# Fitting a nanobody to the caspase-1 CARD

The CARD domain of human caspase-1 posed a mixed chemical problem. Its helical binding site set negatively charged glutamates beside polar and hydrophobic side chains, so a binder had to cover greasy surface while compensating the groups it took away from water.

Target sequence: MADKVLKEKRKLFIRSMGEGTINGLLDELLQTRVLNKEEMEKVKRENATVMDKTRALIDSVIPKGAQACQICITYICEEDSYLAGTLGLSA

Starting nanobody: QLQLVESGGGLVQAGGSLRLSCTASGSAKRMGWFRQGPGKEREFVAVIYWILGFTYYVDSVKGRFTISRDNAKNTLYLQMNSLKSEDTAVYYCAAKSAEGPSIKYWGKGTRVTVSS

Computed backbone of the complex, before any changes:
């Protein structure tokens, strides 16, 4: 379910993500071991813009499964209500 | 300042169970458990996202550990079943406050020893 949300709203995620939220989300995904350090550093170092980092993050998390994707959604709902509203994630 | 107090650690035989508790002095939006075994870095065990109730576990404990909460008591629990010697560690409660800056707070830890 959550992986379907990320897939369906991929373009909106990429266009709407902010720098503070992407950095906090990367830290959360590292902490919960959804991403390892190499994966997180690759997202940060190989992508210059927030949009590119968001694209790389989403594409890295989707194959990790629905529960991993749910961390992204739940984090945004708790930490960035404006983005959550833009994405239609309020529930 | 959010204060976290863990309890429930002890010595248990492999295959046994323990329940850890963590009482918070205020409201949190996320609470979780981490552990640090001898000579190892602190590692994630489980998290509960307080408002939505979503839980997530590290693979090594799935099906054996259950994270839960009691909102009325501001208390986080970790039910640990089918304990293995590799579960031996100091277990830390961690939380992010519901109010104020997004800072993570840690308890002092409670020791769990699993003997074979």

All structures and binding effects here were predicted by computation, not measured in a laboratory. Residues are numbered sequentially along each chain, without an antibody numbering scheme.

At the start, binder K29 and R30 formed salt bridges to target glutamates, while binder Y49, F54 and Y56 laid their rings across the site. Each candidate was made from, and compared with, the best design so far, called the reference. Substitutions always refer to the binder.

## 1. R30K/I51H/K104H

R30K/I51H/K104H was predicted to hurt binding. Binder R30 had bridged target E28, E78 and E79 and rested against Y75, whereas lysine kept only the E28 bridge. Binder H51 gained a hydrogen bond to target E78, but H104 lost one to target Q31. Arginine's broad charged group may have served the acidic cluster better, though that change was not isolated.

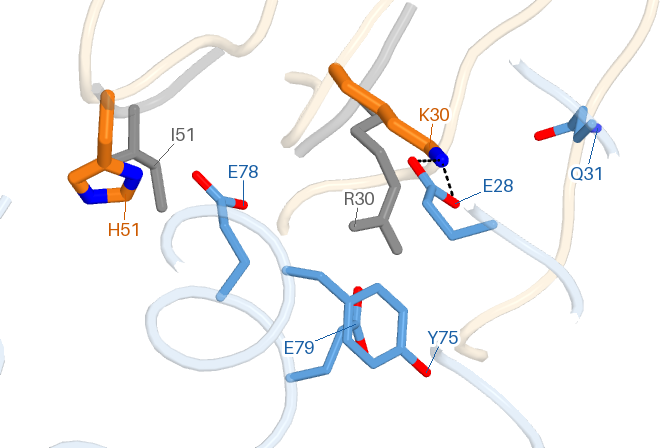
R30K and I51H, with old side chains in gray, new ones in orange, and target E28, Q31, Y75, E78 and E79 in blue. Each close-up shows one of several predicted models, with close polar atoms joined by dashes; the text goes by what most predictions agree on, which may be fewer bonds.

## 2. K96R/S102E/K104I

Set against the reference, K96R/S102E/K104I came out about level in predicted binding. Binder position 104 lost its hydrogen bond to target Q31 while R96 gained one, possibly compensating. Binder E102 sat near the like charge of target E79.

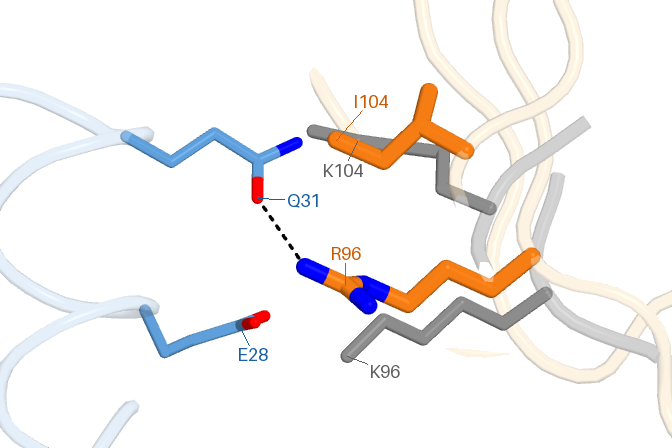
K96R and K104I beside target E28 and Q31.

## 3. I51L/S102E

The short version for I51L/S102E: no expected change in binding. Leucine, like isoleucine, only grazed target E78. Binder E102 again approached target E79, and a new salt bridge from binder K96 to target E28 may have offset any repulsion.

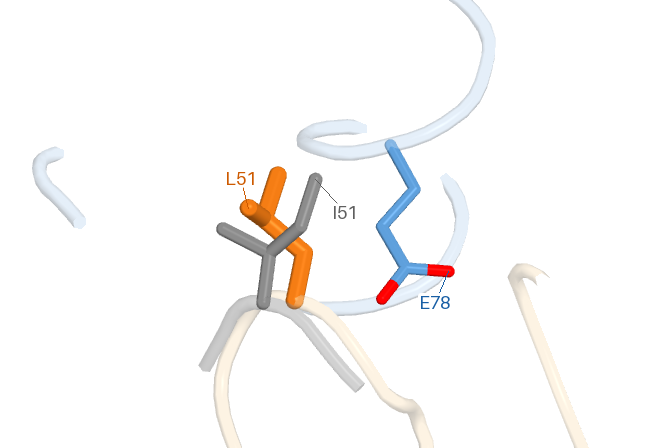
I51L beside target E78.

## 4. K96I/K104R

Once K96I/K104R was introduced, the nanobody was predicted to bind more tightly and became the reference. Binder R104 kept lysine's hydrogen bond and packing with target Q31 and added a salt bridge to E28, a plausible source of the gain. Binder I96 made no lasting contact, where lysine had skimmed E28, and binder S102 now hydrogen-bonded to target E79.

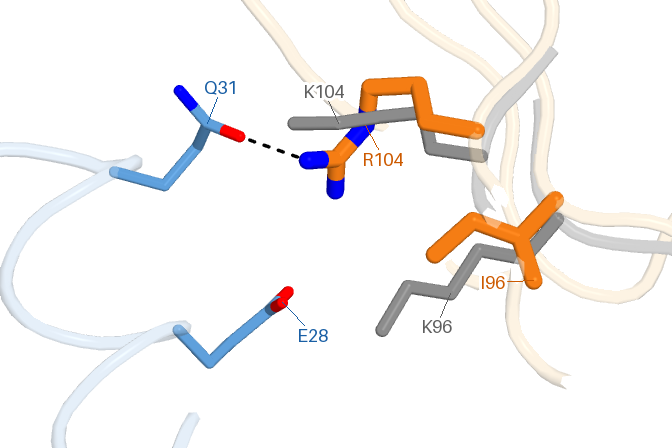
K104R and K96I with target E28 and Q31.

## 5. F54T/Y56R/S102Y

With F54T/Y56R/S102Y in place, modelled binding fell far below the reference. Binder F54 and Y56 had together covered target T32, V34, Q67, Q70, I71 and T74. The candidate could not be placed reliably, perhaps because threonine and arginine were poor replacements for rings on this partly hydrophobic patch.

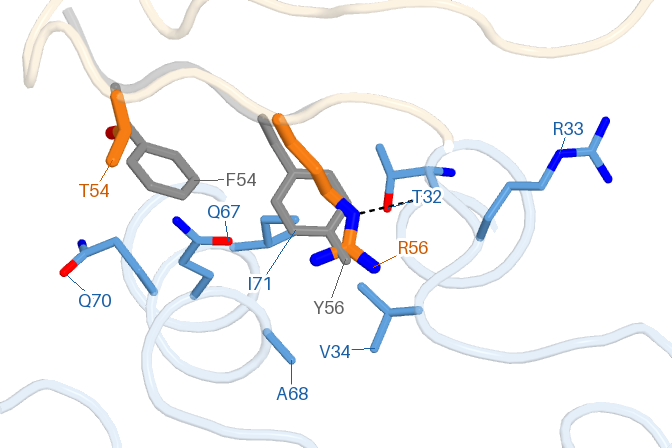
Y56R and F54T with target T32, V34, Q67, Q70 and I71.

## 6. I51L/G100N/S102E

The I51L/G100N/S102E variant was a worse predicted binder than the reference. Binder position 102 gave up its hydrogen bond to target E79, and R104 lost its bridge to target E28. Neither L51 nor N100 added a contact to make up the difference.

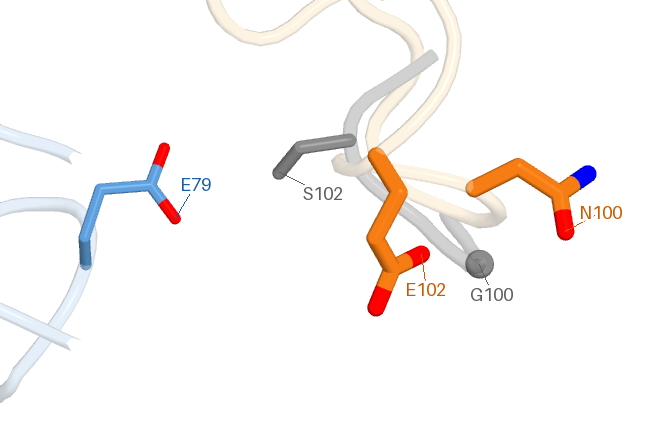
S102E and G100N with target E79.

## 7. I51L/S102D/R104K

Binding was computed for I51L/S102D/R104K, which weakened it. Binder K104 hydrogen-bonded to target Q31 but lacked arginine's bridge to E28. Aspartate at binder position 102 replaced a hydrogen bond to target E79 with a nearby like charge. Either change could have contributed.

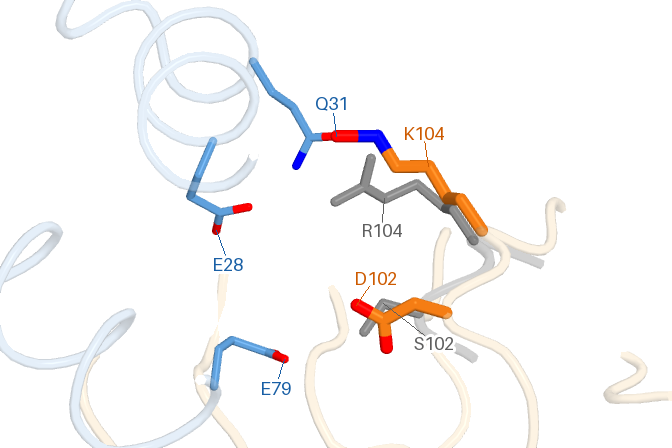
R104K and S102D with target E28, Q31 and E79.

## 8. A28T/A98V/S102E

Set against the reference, A28T/A98V/S102E fell short in predicted binding. Binder positions 28 and 98 had no persistent target contact before or after. Binder E102 traded serine's hydrogen bond to target E79 for likely repulsion, while binder Y49 and F54 lost packing against target E78 and Q67, respectively.

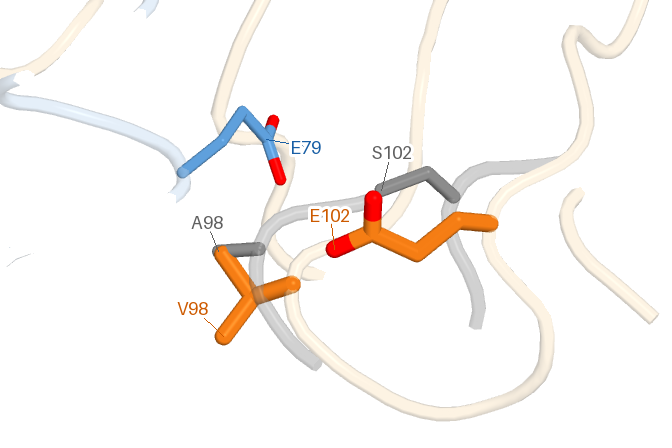
S102E and A98V with target E79.

## 9. F54I/I96K/R104K

The short version for F54I/I96K/R104K: much weaker expected binding. This candidate undid candidate 4 and removed the ring that lay across target Q67, Q70, I71 and T74. No dependable bound arrangement emerged. Since it differed from the starting nanobody only by F54I, the broad aromatic face probably mattered.

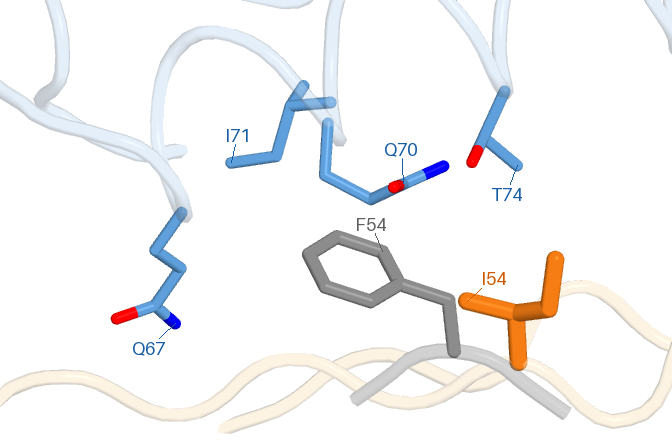
F54I with target Q67, Q70, I71 and T74.

## 10. Y49N/R104D

Once Y49N/R104D was introduced, the nanobody became a far weaker predicted binder. Binder Y49 had hydrogen-bonded to target E28 and pressed against E28, T74 and E78, while binder R104 had paired with E28's charge. Shrinking one and reversing the other's charge plausibly undid this network, but the new contacts were too uncertain to read.

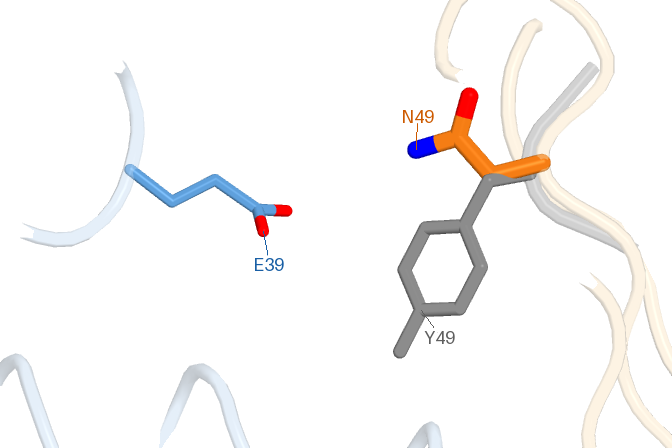
Y49N with target E39, the old binder overlaid on the new pose.

## 11. Y49K

With Y49K alone in place, computed binding dropped far below the reference. The nanobody had no trustworthy placement on the target. Despite the surrounding glutamates, a positive charge apparently could not replace tyrosine's ring and hydroxyl.

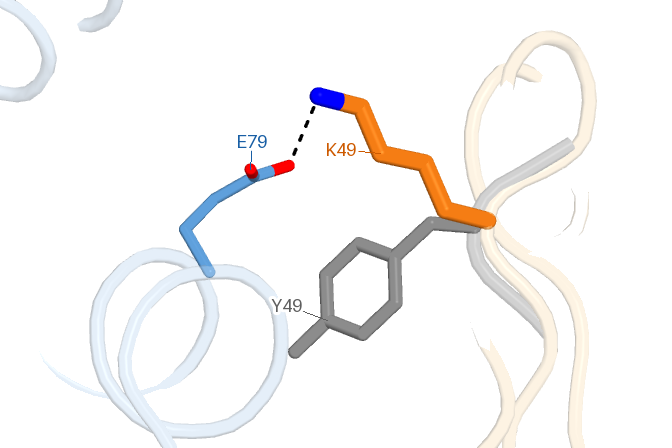
Y49K with target E79, the old binder overlaid on the new pose.

## 12. A28T/I51L

The A28T/I51L variant was predicted to bind about as well as the reference and was not kept. Binder L51 settled against target C77 and A91, where isoleucine had only brushed E78, and T28 formed no stable contact. The added packing brought no clear benefit.

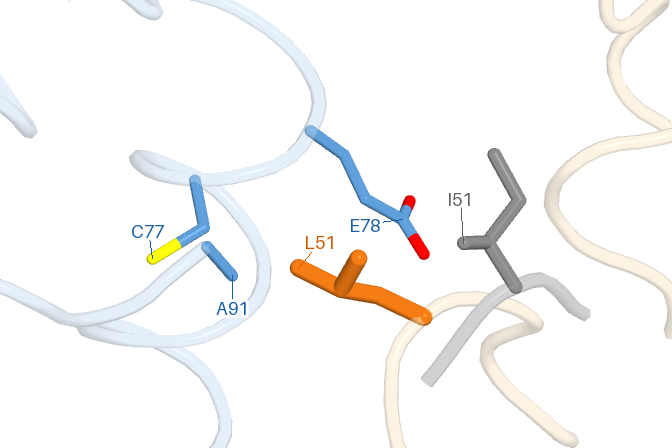
I51L with target C77, E78 and A91.

## 13. A28T/I51L/S102E

A28T/I51L/S102E slightly helped predicted binding and became the reference. Binder L51 lay against target C77 and E78. Binder E102 lost serine's bond to target E79 but packed against and hydrogen-bonded to target Y75.

Only S102E separated this candidate from the previous one, suggesting that the Y75 contact narrowly outweighed repulsion from target E28 and E79. Earlier E102 candidates, which tied or lost, had lacked that contact.

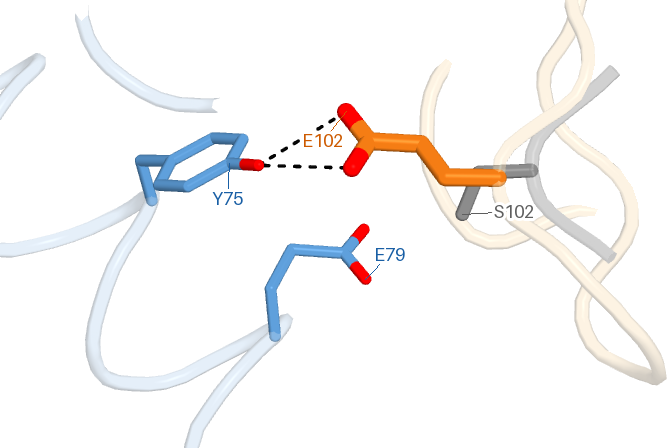
S102E with target Y75 and E79.

## 14. W50L/L51I

Set against the new reference, W50L/L51I roughly matched its modelled binding and was not carried forward. The backbone hydrogen bond from binder position 50 to target E78 gave way to bonds from positions 51 and 52, while binder R30 lost its E78 bridge. Gains and losses may have cancelled.

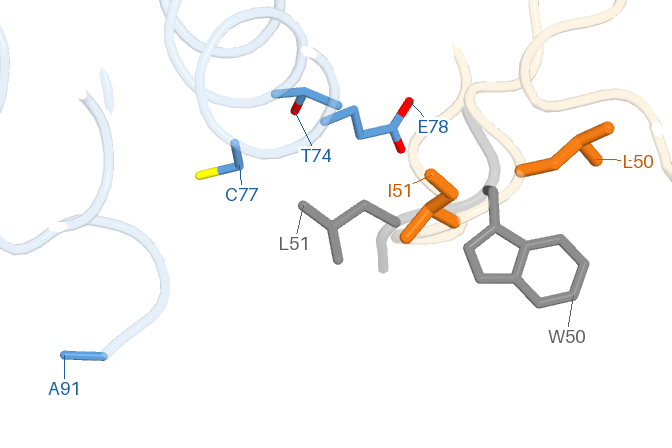
L51I and W50L with target T74, C77, E78 and A91.

## 15. L51I/G100R/R104K

The short version for L51I/G100R/R104K: far worse predicted binding. Lysine at binder position 104 again failed to bridge target E28, and binder E102 lost its hold on target Y75. Binder I51 still met target E78, but R100 found no regular partner, suggesting that the placement of positive charge mattered more than its amount.

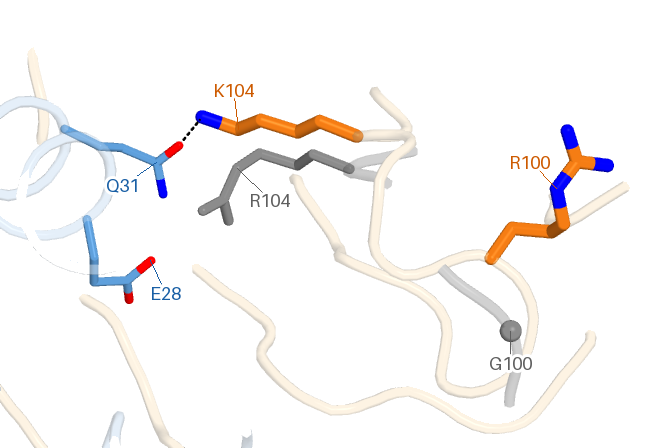
R104K and G100R with target E28 and Q31.

## 16. Y49M/Y56T

Once Y49M/Y56T was introduced, expected binding became much weaker. One binder tyrosine had engaged target E28, T74 and E78, and the other had covered T32, V34, Q67 and I71. Losing both rings probably removed too much packing, although no reliable complex was available to confirm it.

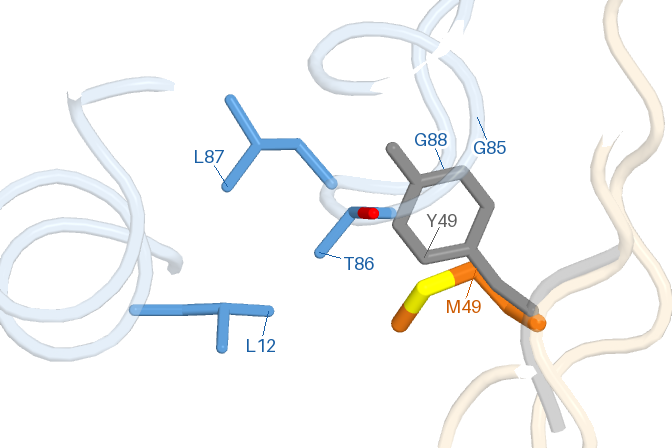
Y49M with target L12 and G85 through G88, the old binder overlaid on the new pose.

## 17. W50F

With W50F in place, the binder outperformed the reference in predicted binding and replaced it. Binder W50 had made a backbone hydrogen bond to target E78, whereas F50 made only glancing contact there. The contacts did not explain the gain.

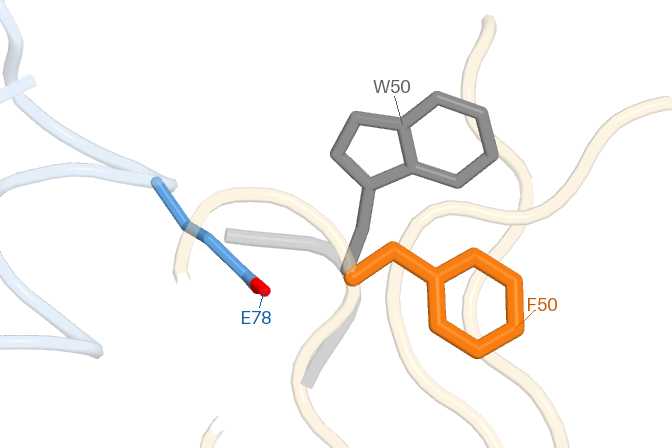
W50F beside target E78.

## What this target wants

Candidate 17 was the best design overall, with far better predicted binding than the start. It carried A28T/W50F/I51L/K96I/S102E/K104R.

Final sequence: QLQLVESGGGLVQAGGSLRLSCTASGSTKRMGWFRQGPGKEREFVAVIYFLLGFTYYVDSVKGRFTISRDNAKNTLYLQMNSLKSEDTAVYYCAAISAEGPEIRYWGKGTRVTVSS

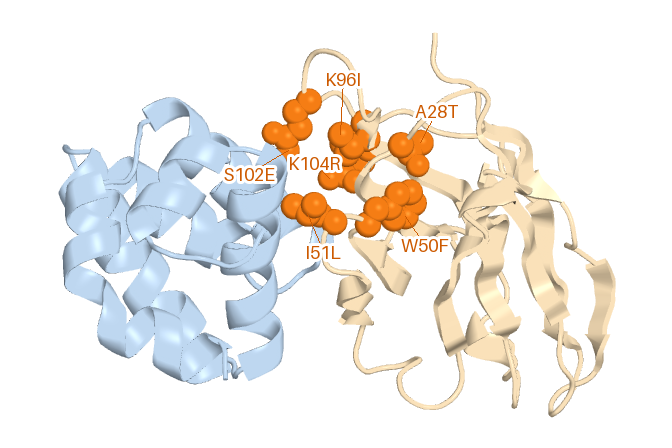
The final complex, with the target in pale blue, the binder in pale orange and side chains that differ from the start as orange spheres.

The predictions favored an aromatic core on the binder: Y49 against target E28, T74 and E78, with F54 and Y56 over the patch around target I71. Beside it, they favored well-placed arginines, with binder R30 bridging target E28, E78 and E79, and binder R104 reaching target E28 and Q31. The evidence for R30, Y56 and R104 came only from combined substitutions.

At the binder's edges, phenylalanine was preferred to tryptophan at position 50, and position 51 tolerated either leucine or isoleucine. Glutamate at 102 appeared useful only when it reached target Y75. The predictions argued against replacing the core rings with nonaromatic side chains, swapping the two arginines for lysine, or giving up a hydrogen bond to target E79 for an acid with no partner of its own.